The site on this leucine-rich repeat protein from Perkinsela sp. CCAP 1560/4 posed a mixed chemical problem. A binder had to satisfy polar backbone groups along a strand and cover a hydrophobic patch, with charged side chains bordering both. All structures were modelled, and every effect on binding was predicted from them rather than measured.

Target sequence: MFLVIACTIATVAGISGADDQQQIQTHCQRECMRKTVNERSAECLQLSSRRVNISDSNCCDWIGVTCLNQLILGIMWDGGTSVKIQSLAWLPASLVVVKIPGKWIRTNLETRLLPKKLRYVNFSRCGLYGPLELRDLPVALEELQLCKNNFTGEIRLTSLPPRMRIIDLERNEITRAFVSNDRLPGSLEKVDLFSTNGPRLVCLDEEEADRRIHLDKLYPKPRVY

Starting nanobody: EVQLQASGGGFVQPGGSLRLSCAASGYKNSNYNVGWFRQAPGKEREFVSAIIVIIITLTYYADSVKGRFTISRDNSKNTVYLQMNSLRAEDTATYYCAPLRGSGYIQNAESYAYWGQGTQVTVSS

The two are predicted to dock like this:
């Protein structure tokens, strides 16, 4: 929050021209990335790249980072990339794809703080905990991979992003899921809620839950003959 | 580690259409990112279009081809296509496709590696 305000103030304080605006954007993006990972990881990601001028980096040469023009488009840090993530609240606003499975973060996930342009998120096995608010997911989101975390409480499948296709919440600690079949987006392919102890489905329209909602890992819902 | 081959070039009149193909040999994973570039004699290789197909499909175009060119992917054939419509004389070039490396700018040729042979597209009246 303060970083975004500070960048806005610098813009008003007399920076002009298209080149100056791009410099402000890349500065803000760089500071957001340095808040996302710890300092040691930022150094390692940049030093392992083929570009050697660290002081001029806008993070587009970091391992696993893909840019369009000067703005970060994607972050892909799989198990082969050594990175310590310290915050998910500062992901750069241009981000469309983020895949960081197995990066131990141990935080709540505030979905309202996710970049609005996100279409794909994978935070599986990240030690995430607490409640999960699906209504605040980015409007463009198509796929949400959150399996093997520690999310708790209730979730509501009644206000999903309109292009949502896949939600994987397998092996979490969710206790109830509220569903209304007519509120599910037509694009939806699968919602995986399997866990050892739940959750319970609460069907708000008093009908059997849509078959795309899975409670059993190994078996589809029973067929009616 | 994967080499992509561009094909489908030819001679075409202005306003005509042509479809280029980009196929991998020895690469089984259909989740690779492909960029199209073109180079006219005496000019630098310039960005045309890219498809980012890691997990979801993202498509990008140079301003000079937006609305005229369409990039697409057929996963069953492991092939990326560049449909070029409303062709102009300035589209005449050798067209190349290549996979994106693990980081960098999708519009910059140095972000790509393992360049294969190009295919010639000639637009003349």
């Amino acid at each position: 929050m303060f970083l975004v305000i500070a960048c806005t103030i610098a813009t008003v304080a007399g920076i002009s021209g298209a080149d100056d605006q791009q410099q402000i954007q890349t500065h803000c993006q760089r500071e957001c990335m340095r808040k996302t990972v710890n300092e040691r990881s930022a150094e390692c990601l940049q030093l392992s790249s083929r570009r050697v001028n660290i002081s001029d980096s806008n993070c587009c040469d970091w391992i696993g980072v893909t840019c369009l023009n000067q703005l970060i488009l994607g972050i892909m840090w799989d198990g082969g990339t050594s990175v310590k993530i310290q915050s998910l609240a500062w992901l750069p606003a241009s981000l469309v794809v983020v895949k960081i499975p197995g990066k131990w973060i141990r935080t709540n996930l505030e979905t309202r703080l996710l970049p609005k342009k996100l279409r794909y998120v994978n935070f599986s096995r990240c030690g995430l905990y607490g409640p999960l608010e699906l209504r605040d997911l980015p409007v463009a989101l198509e796929e949400l991979q959150l399996c093997k975390n520690n999310f708790t409480g209730e979730i509501r499948l009644t206000s999903l992003p309109p292009r949502m296709r896949i939600i994987d919440l397998e092996r979490n600690e969710i206790t109830r899921a509220f569903v209304s079949n007519d509120r599910l987006p037509g694009s939806l392919e699968k919602v995986d809620l399997f866990s050892t102890n739940g959750p319970r489905l609460v069907c708000l329209d008093e009908e059997e839950a849509d078959r795309r909602i899975h409670l059993d890992k190994l078996y589809p819902k029973p067929r009616v003959y | 580690e994967v080499q992509l081959q561009a094909s489908g070039g030819g001679f075409v009149q202005p306003g005509g259409s042509l479809r280029l193909s980009c196929a991998a040999s020895g690469y089984k994973n259909s989740n690779y990112n492909v960029g199209w570039f073109r180079q006219a004699p005496g000019k630098e290789r310039e960005f045309v279009s890219a498809i980012i197909v890691i997990i979801i499909t993202l498509t990008y175009y140079a301003d000079s081809v937006k609305g005229r060119f369409t990039i697409s992917r057929d996963n069953s054939k492991n092939t990326v296509y560049l449909q070029m419509n409303s062709l102009r004389a300035e589209d005449t070039a050798t067209y190349y496709c290549a996979p994106l490396r693990g980081s960098g700018y999708i519009q910059n040729a140095e972000s790509y590696a393992y360049w294969g042979q190009g295919t010639q597209v000639t637009v003349s009246s």

Numbering runs sequentially along each chain, not by an antibody scheme. Each variant was compared with the template, the best design up to that point. Initially, the binder's CDR2 covered the patch around target M76, V97 and Y120, while its CDR3 paired with the backbone at target C60, V65 and C67.

## Variant 1

I56->T + G104->L ranked worse. In CDR2, I56 had rested against target V97, R119 and Y120, while G104 in CDR3 had made the backbone hydrogen bonds. The variant could not be docked reliably. Lost hydrophobic contact or a crowded backbone might explain this, but neither edit was tested alone.

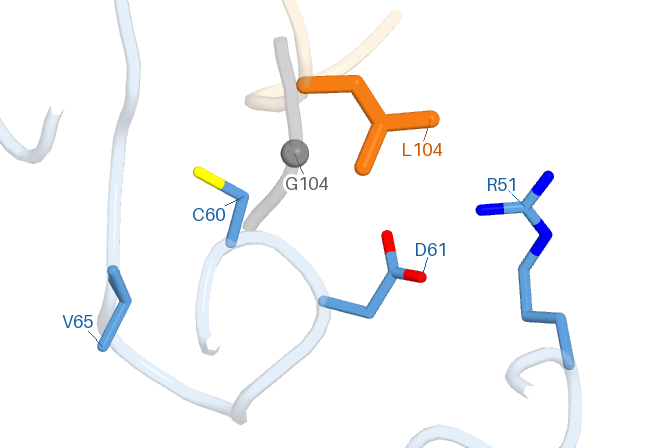
G104->L near target C60, D61 and V65, with the old side chain gray, the new one orange and target residues blue. These views use one predicted model apiece and draw its polar contacts as dashes; the discussion ignores those that don't recur across predictions.

## Variant 2

R101->K in CDR3 was predicted to be neutral. Arginine had placed a positive charge near target R50. Lysine touched R50 but kept that charge, so any repulsion probably remained. The template was unchanged.

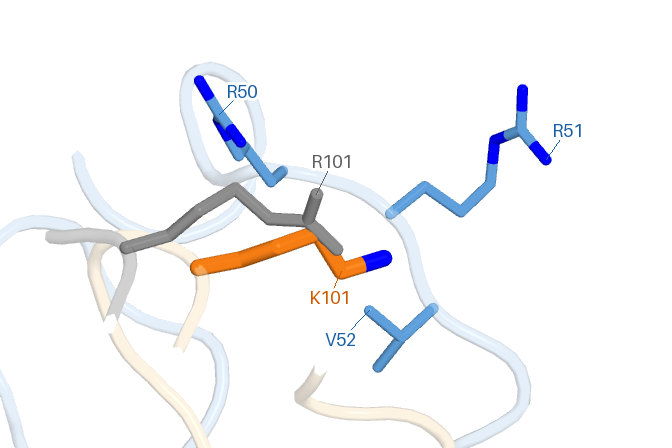
R101->K beside target R50, R51 and V52.

## Variant 3

Y105->R in CDR3 was predicted to strengthen binding. Tyrosine had hydrogen-bonded to target N58 and lain against C60, C67 and Q70. Arginine kept the N58 bond, added one to Q70 and formed a salt bridge with D61. These polar contacts plausibly outweighed the loss of binder G104's bond to target C60. This became the template.

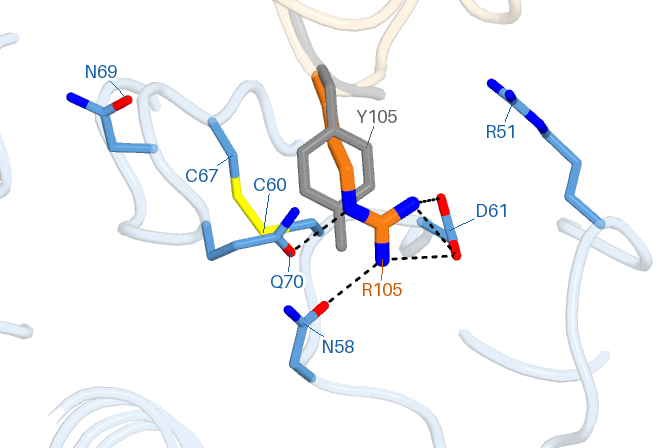
Y105->R among target N58, C60, D61 and Q70.

## Variant 4

S103->T in CDR3 left the ranking about the same and was not kept. Serine had only grazed target W62 through T66, whereas threonine nestled against G64 and V65 and hydrogen-bonded to their backbone. Binder L58 lost contact with target R119, perhaps offsetting the gain.

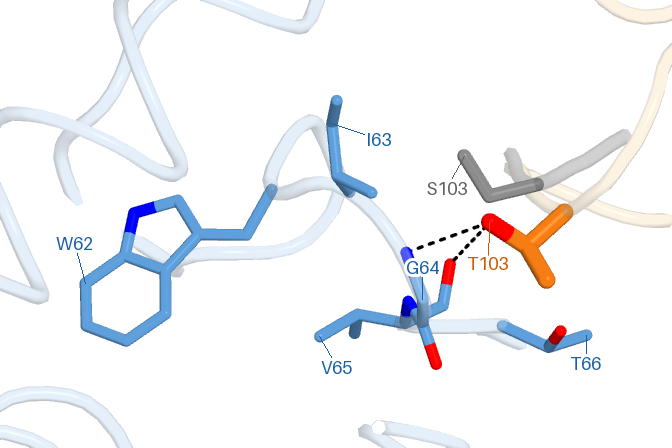
S103->T beside target G64, V65 and T66.

## Variant 5

R101->N had little predicted effect. In this template the arginine had no persistent partner, and asparagine merely brushed target R50. The position seemed too peripheral for its charge to matter, and R101 stayed.

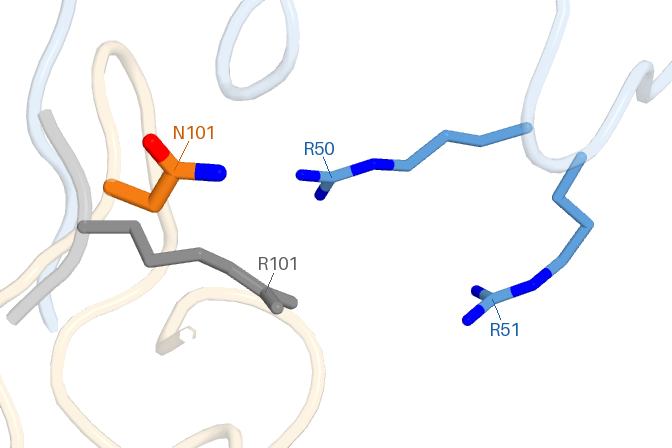
R101->N near target R50 and R51.

## Variant 6

I55->S in CDR2 was predicted to improve binding and was carried forward. Isoleucine had contacted target M76, K99 and Y120. Serine touched only Y120, but binder G104 regained its backbone bond to target C60. A smaller residue may have let both loops settle better, or avoided putting hydrocarbon beside the charge of K99.

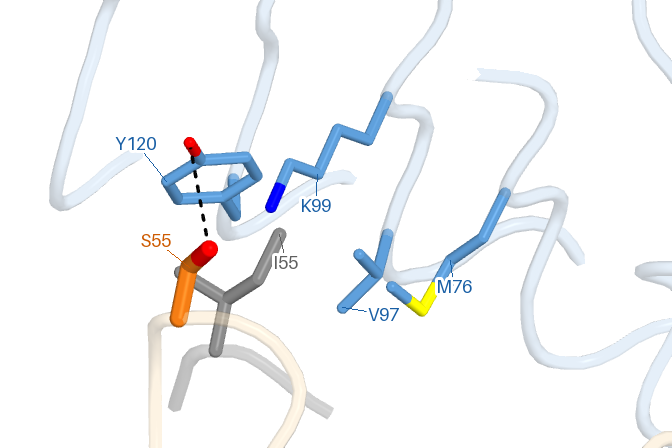
I55->S near target M76, K99 and Y120.

## Variant 7

G104->R ranked level with the template and was set aside. Of glycine's backbone bonds to target C60, V65 and C67, only the one to C67 survived. New contacts from binder S103 to target G64 and V65, and from binder I106 to target L68, may have compensated. Glycine was evidently not indispensable.

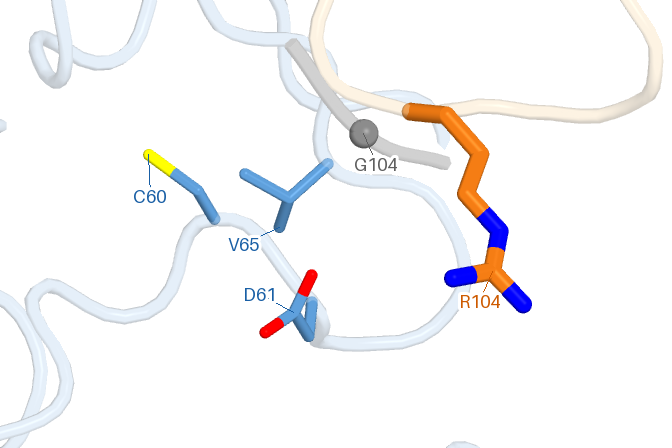
G104->R beside target C60, D61 and V65.

## Variant 8

S55->W was predicted to destabilize the complex, so serine remained. Tryptophan retained the contact with target Y120 and reached E143 with a hydrogen bond. However, binder I56 lost target Y120, L58 lost target R119, and G104 lost its bond to target C60. The large ring probably displaced its neighbours.

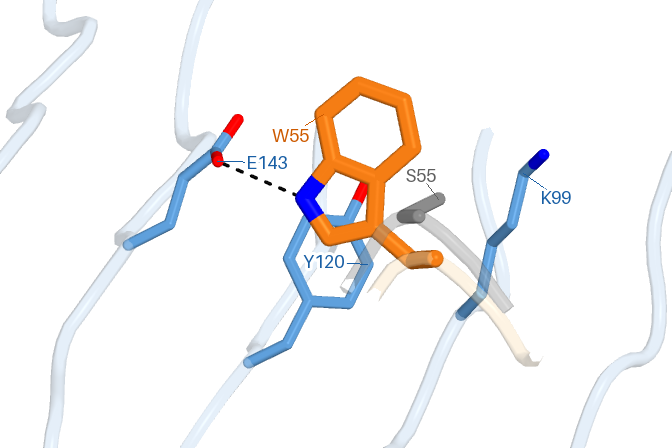
S55->W among target K99, Y120 and E143.

## Variant 9

S103->G + R105->L came out neutral in the predictions and was not adopted. Serine had touched target I63, while glycine made only glancing contacts. Leucine gave up arginine's salt bridge to target D61 and hydrogen bond to Q70, lying along C67 through Q70 instead. The salt bridge thus appeared replaceable, at least in this combination.

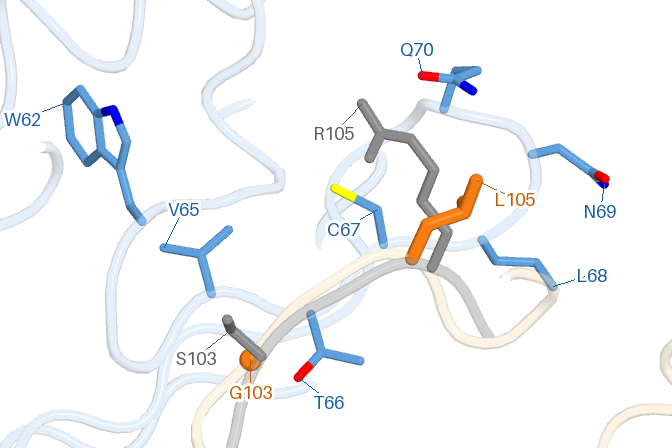
S103->G + R105->L along target V65 through Q70.

## Variant 10

I54->L + R105->N ranked better and became the template. In CDR2, leucine covered target M76 and V97 as isoleucine had. Asparagine sat against target C67 and Q70 without the D61 salt bridge, and binder I106 shifted from target T66 to L68. The contacts did not clearly explain the gain, and neither edit could be credited alone.

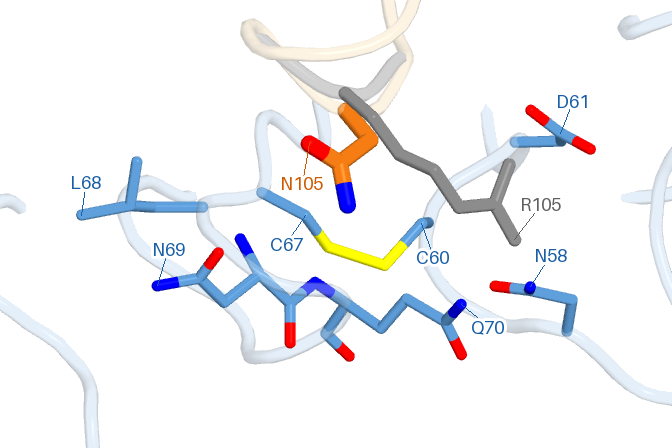
R105->N near target D61, C67 and Q70.

## Variant 11

N105->F was predicted to be deleterious. Phenylalanine extended asparagine's contacts with target C67 and Q70 to N58 and C60, but binder S103 lost a hydrogen bond to the target D61 backbone. Together with tyrosine's earlier showing, this suggested that a rigid ring fitted poorly here. N105 was retained.

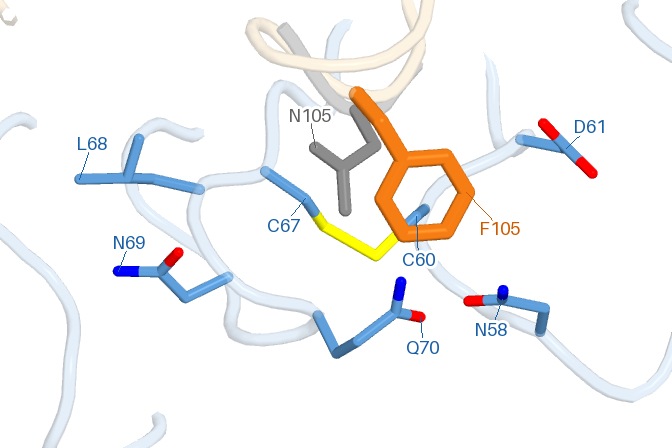
N105->F among target N58, C60, C67 and Q70.

## Variant 12

With N108->Y in CDR3, predicted binding hardly changed. Asparagine had lacked a steady partner, whereas tyrosine touched and hydrogen-bonded to target Q70. Such a bond at the rim may do little more than replace one to water. The edit was dropped.

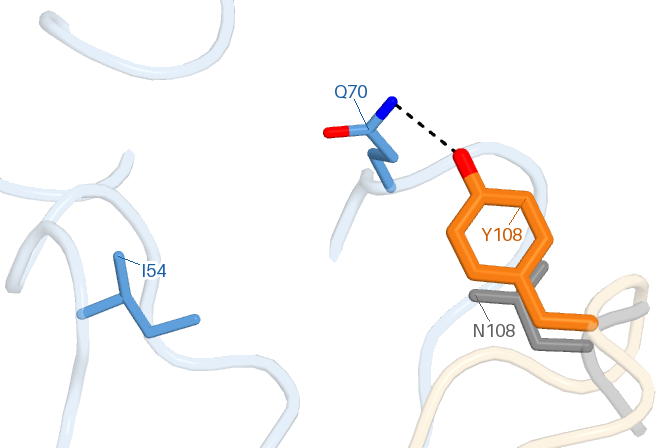
N108->Y near target I54 and Q70.

## Variant 13

L54->Y + N105->M ranked about the same, leaving the template in place. Tyrosine preserved the contacts with target M76 and V97 and added a hydrogen bond to T66, while methionine added target N69 to C67 and Q70. Binder S55 and G102 gained hydrogen bonds to target Y120 and G64, respectively, but binder L58 lost target L73. Why the gains brought no advantage was unclear.

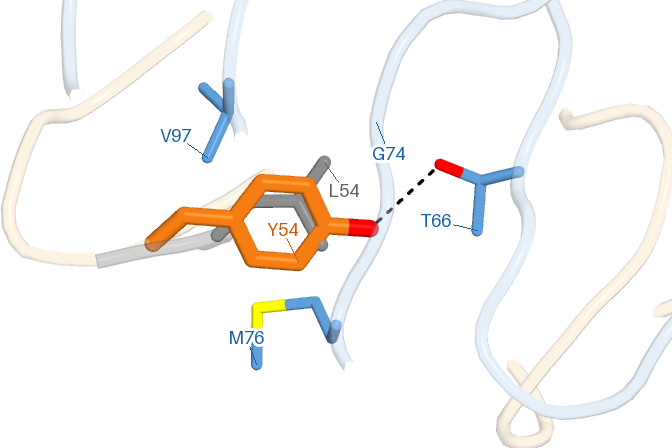
L54->Y among target T66, M76 and V97.

## Variant 14

Q107->E in CDR3 was predicted to be neutral and was not kept. Glutamate preserved the hydrogen bond to the target N69 backbone but lost glutamine's packing against L68 and N69. Binder N105 moved from target C67 toward C60 and bonded to the Q70 backbone, possibly balancing that loss.

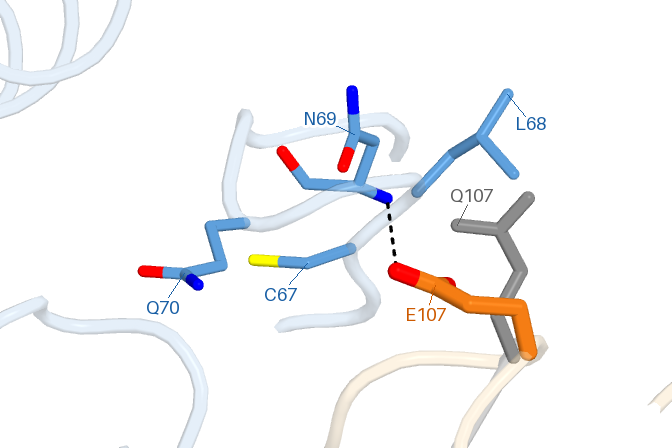
Q107->E beside target L68, N69 and Q70.

## The final design

The best design was variant 10, carrying I54->L + I55->S + Y105->N relative to the start. It ranked far better than the starting nanobody, and its interface was predicted with confidence.

Final sequence: EVQLQASGGGFVQPGGSLRLSCAASGYKNSNYNVGWFRQAPGKEREFVSAIIVLSITLTYYADSVKGRFTISRDNSKNTVYLQMNSLRAEDTATYYCAPLRGSGNIQNAESYAYWGQGTQVTVSS

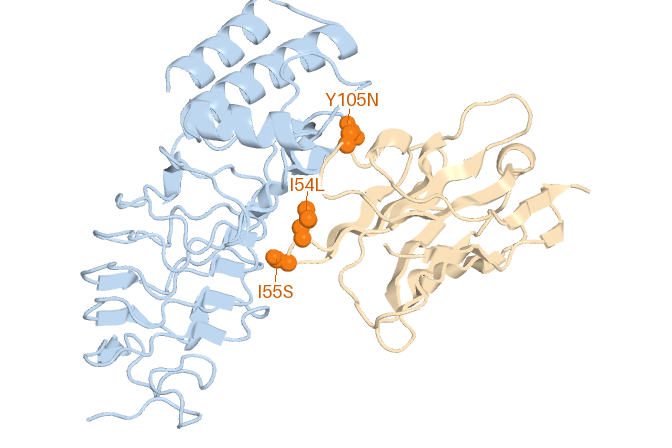
The final complex, with the target pale blue, the binder pale orange and side chains that differ from the start as orange spheres.

## What the predictions favored

The favored interface had two anchors. In CDR3, binder G104 and I106 paired with the target backbone at C60, V65 and C67, flanked by S103 and Q107 bonding to the backbone of target D61 and N69. Across the hydrophobic patch, binder L54, I56, L58 and framework Y60 supplied nonpolar surface for target L68, L73, M76, V96, V97 and Y120. Several of these binder residues were never varied alone, so their roles rested on modelled contacts.

The predictions favored a small polar residue at binder position 55 and a non-aromatic one at 105, with asparagine, alongside L54, in the best design. Binder positions 101, 103, 107 and 108 tolerated the substitutions tried. Tryptophan at 55, aromatic rings at 105 and the pairing of T56 with L104 were the choices to avoid, and extra contacts alone were no guarantee of stronger predicted binding.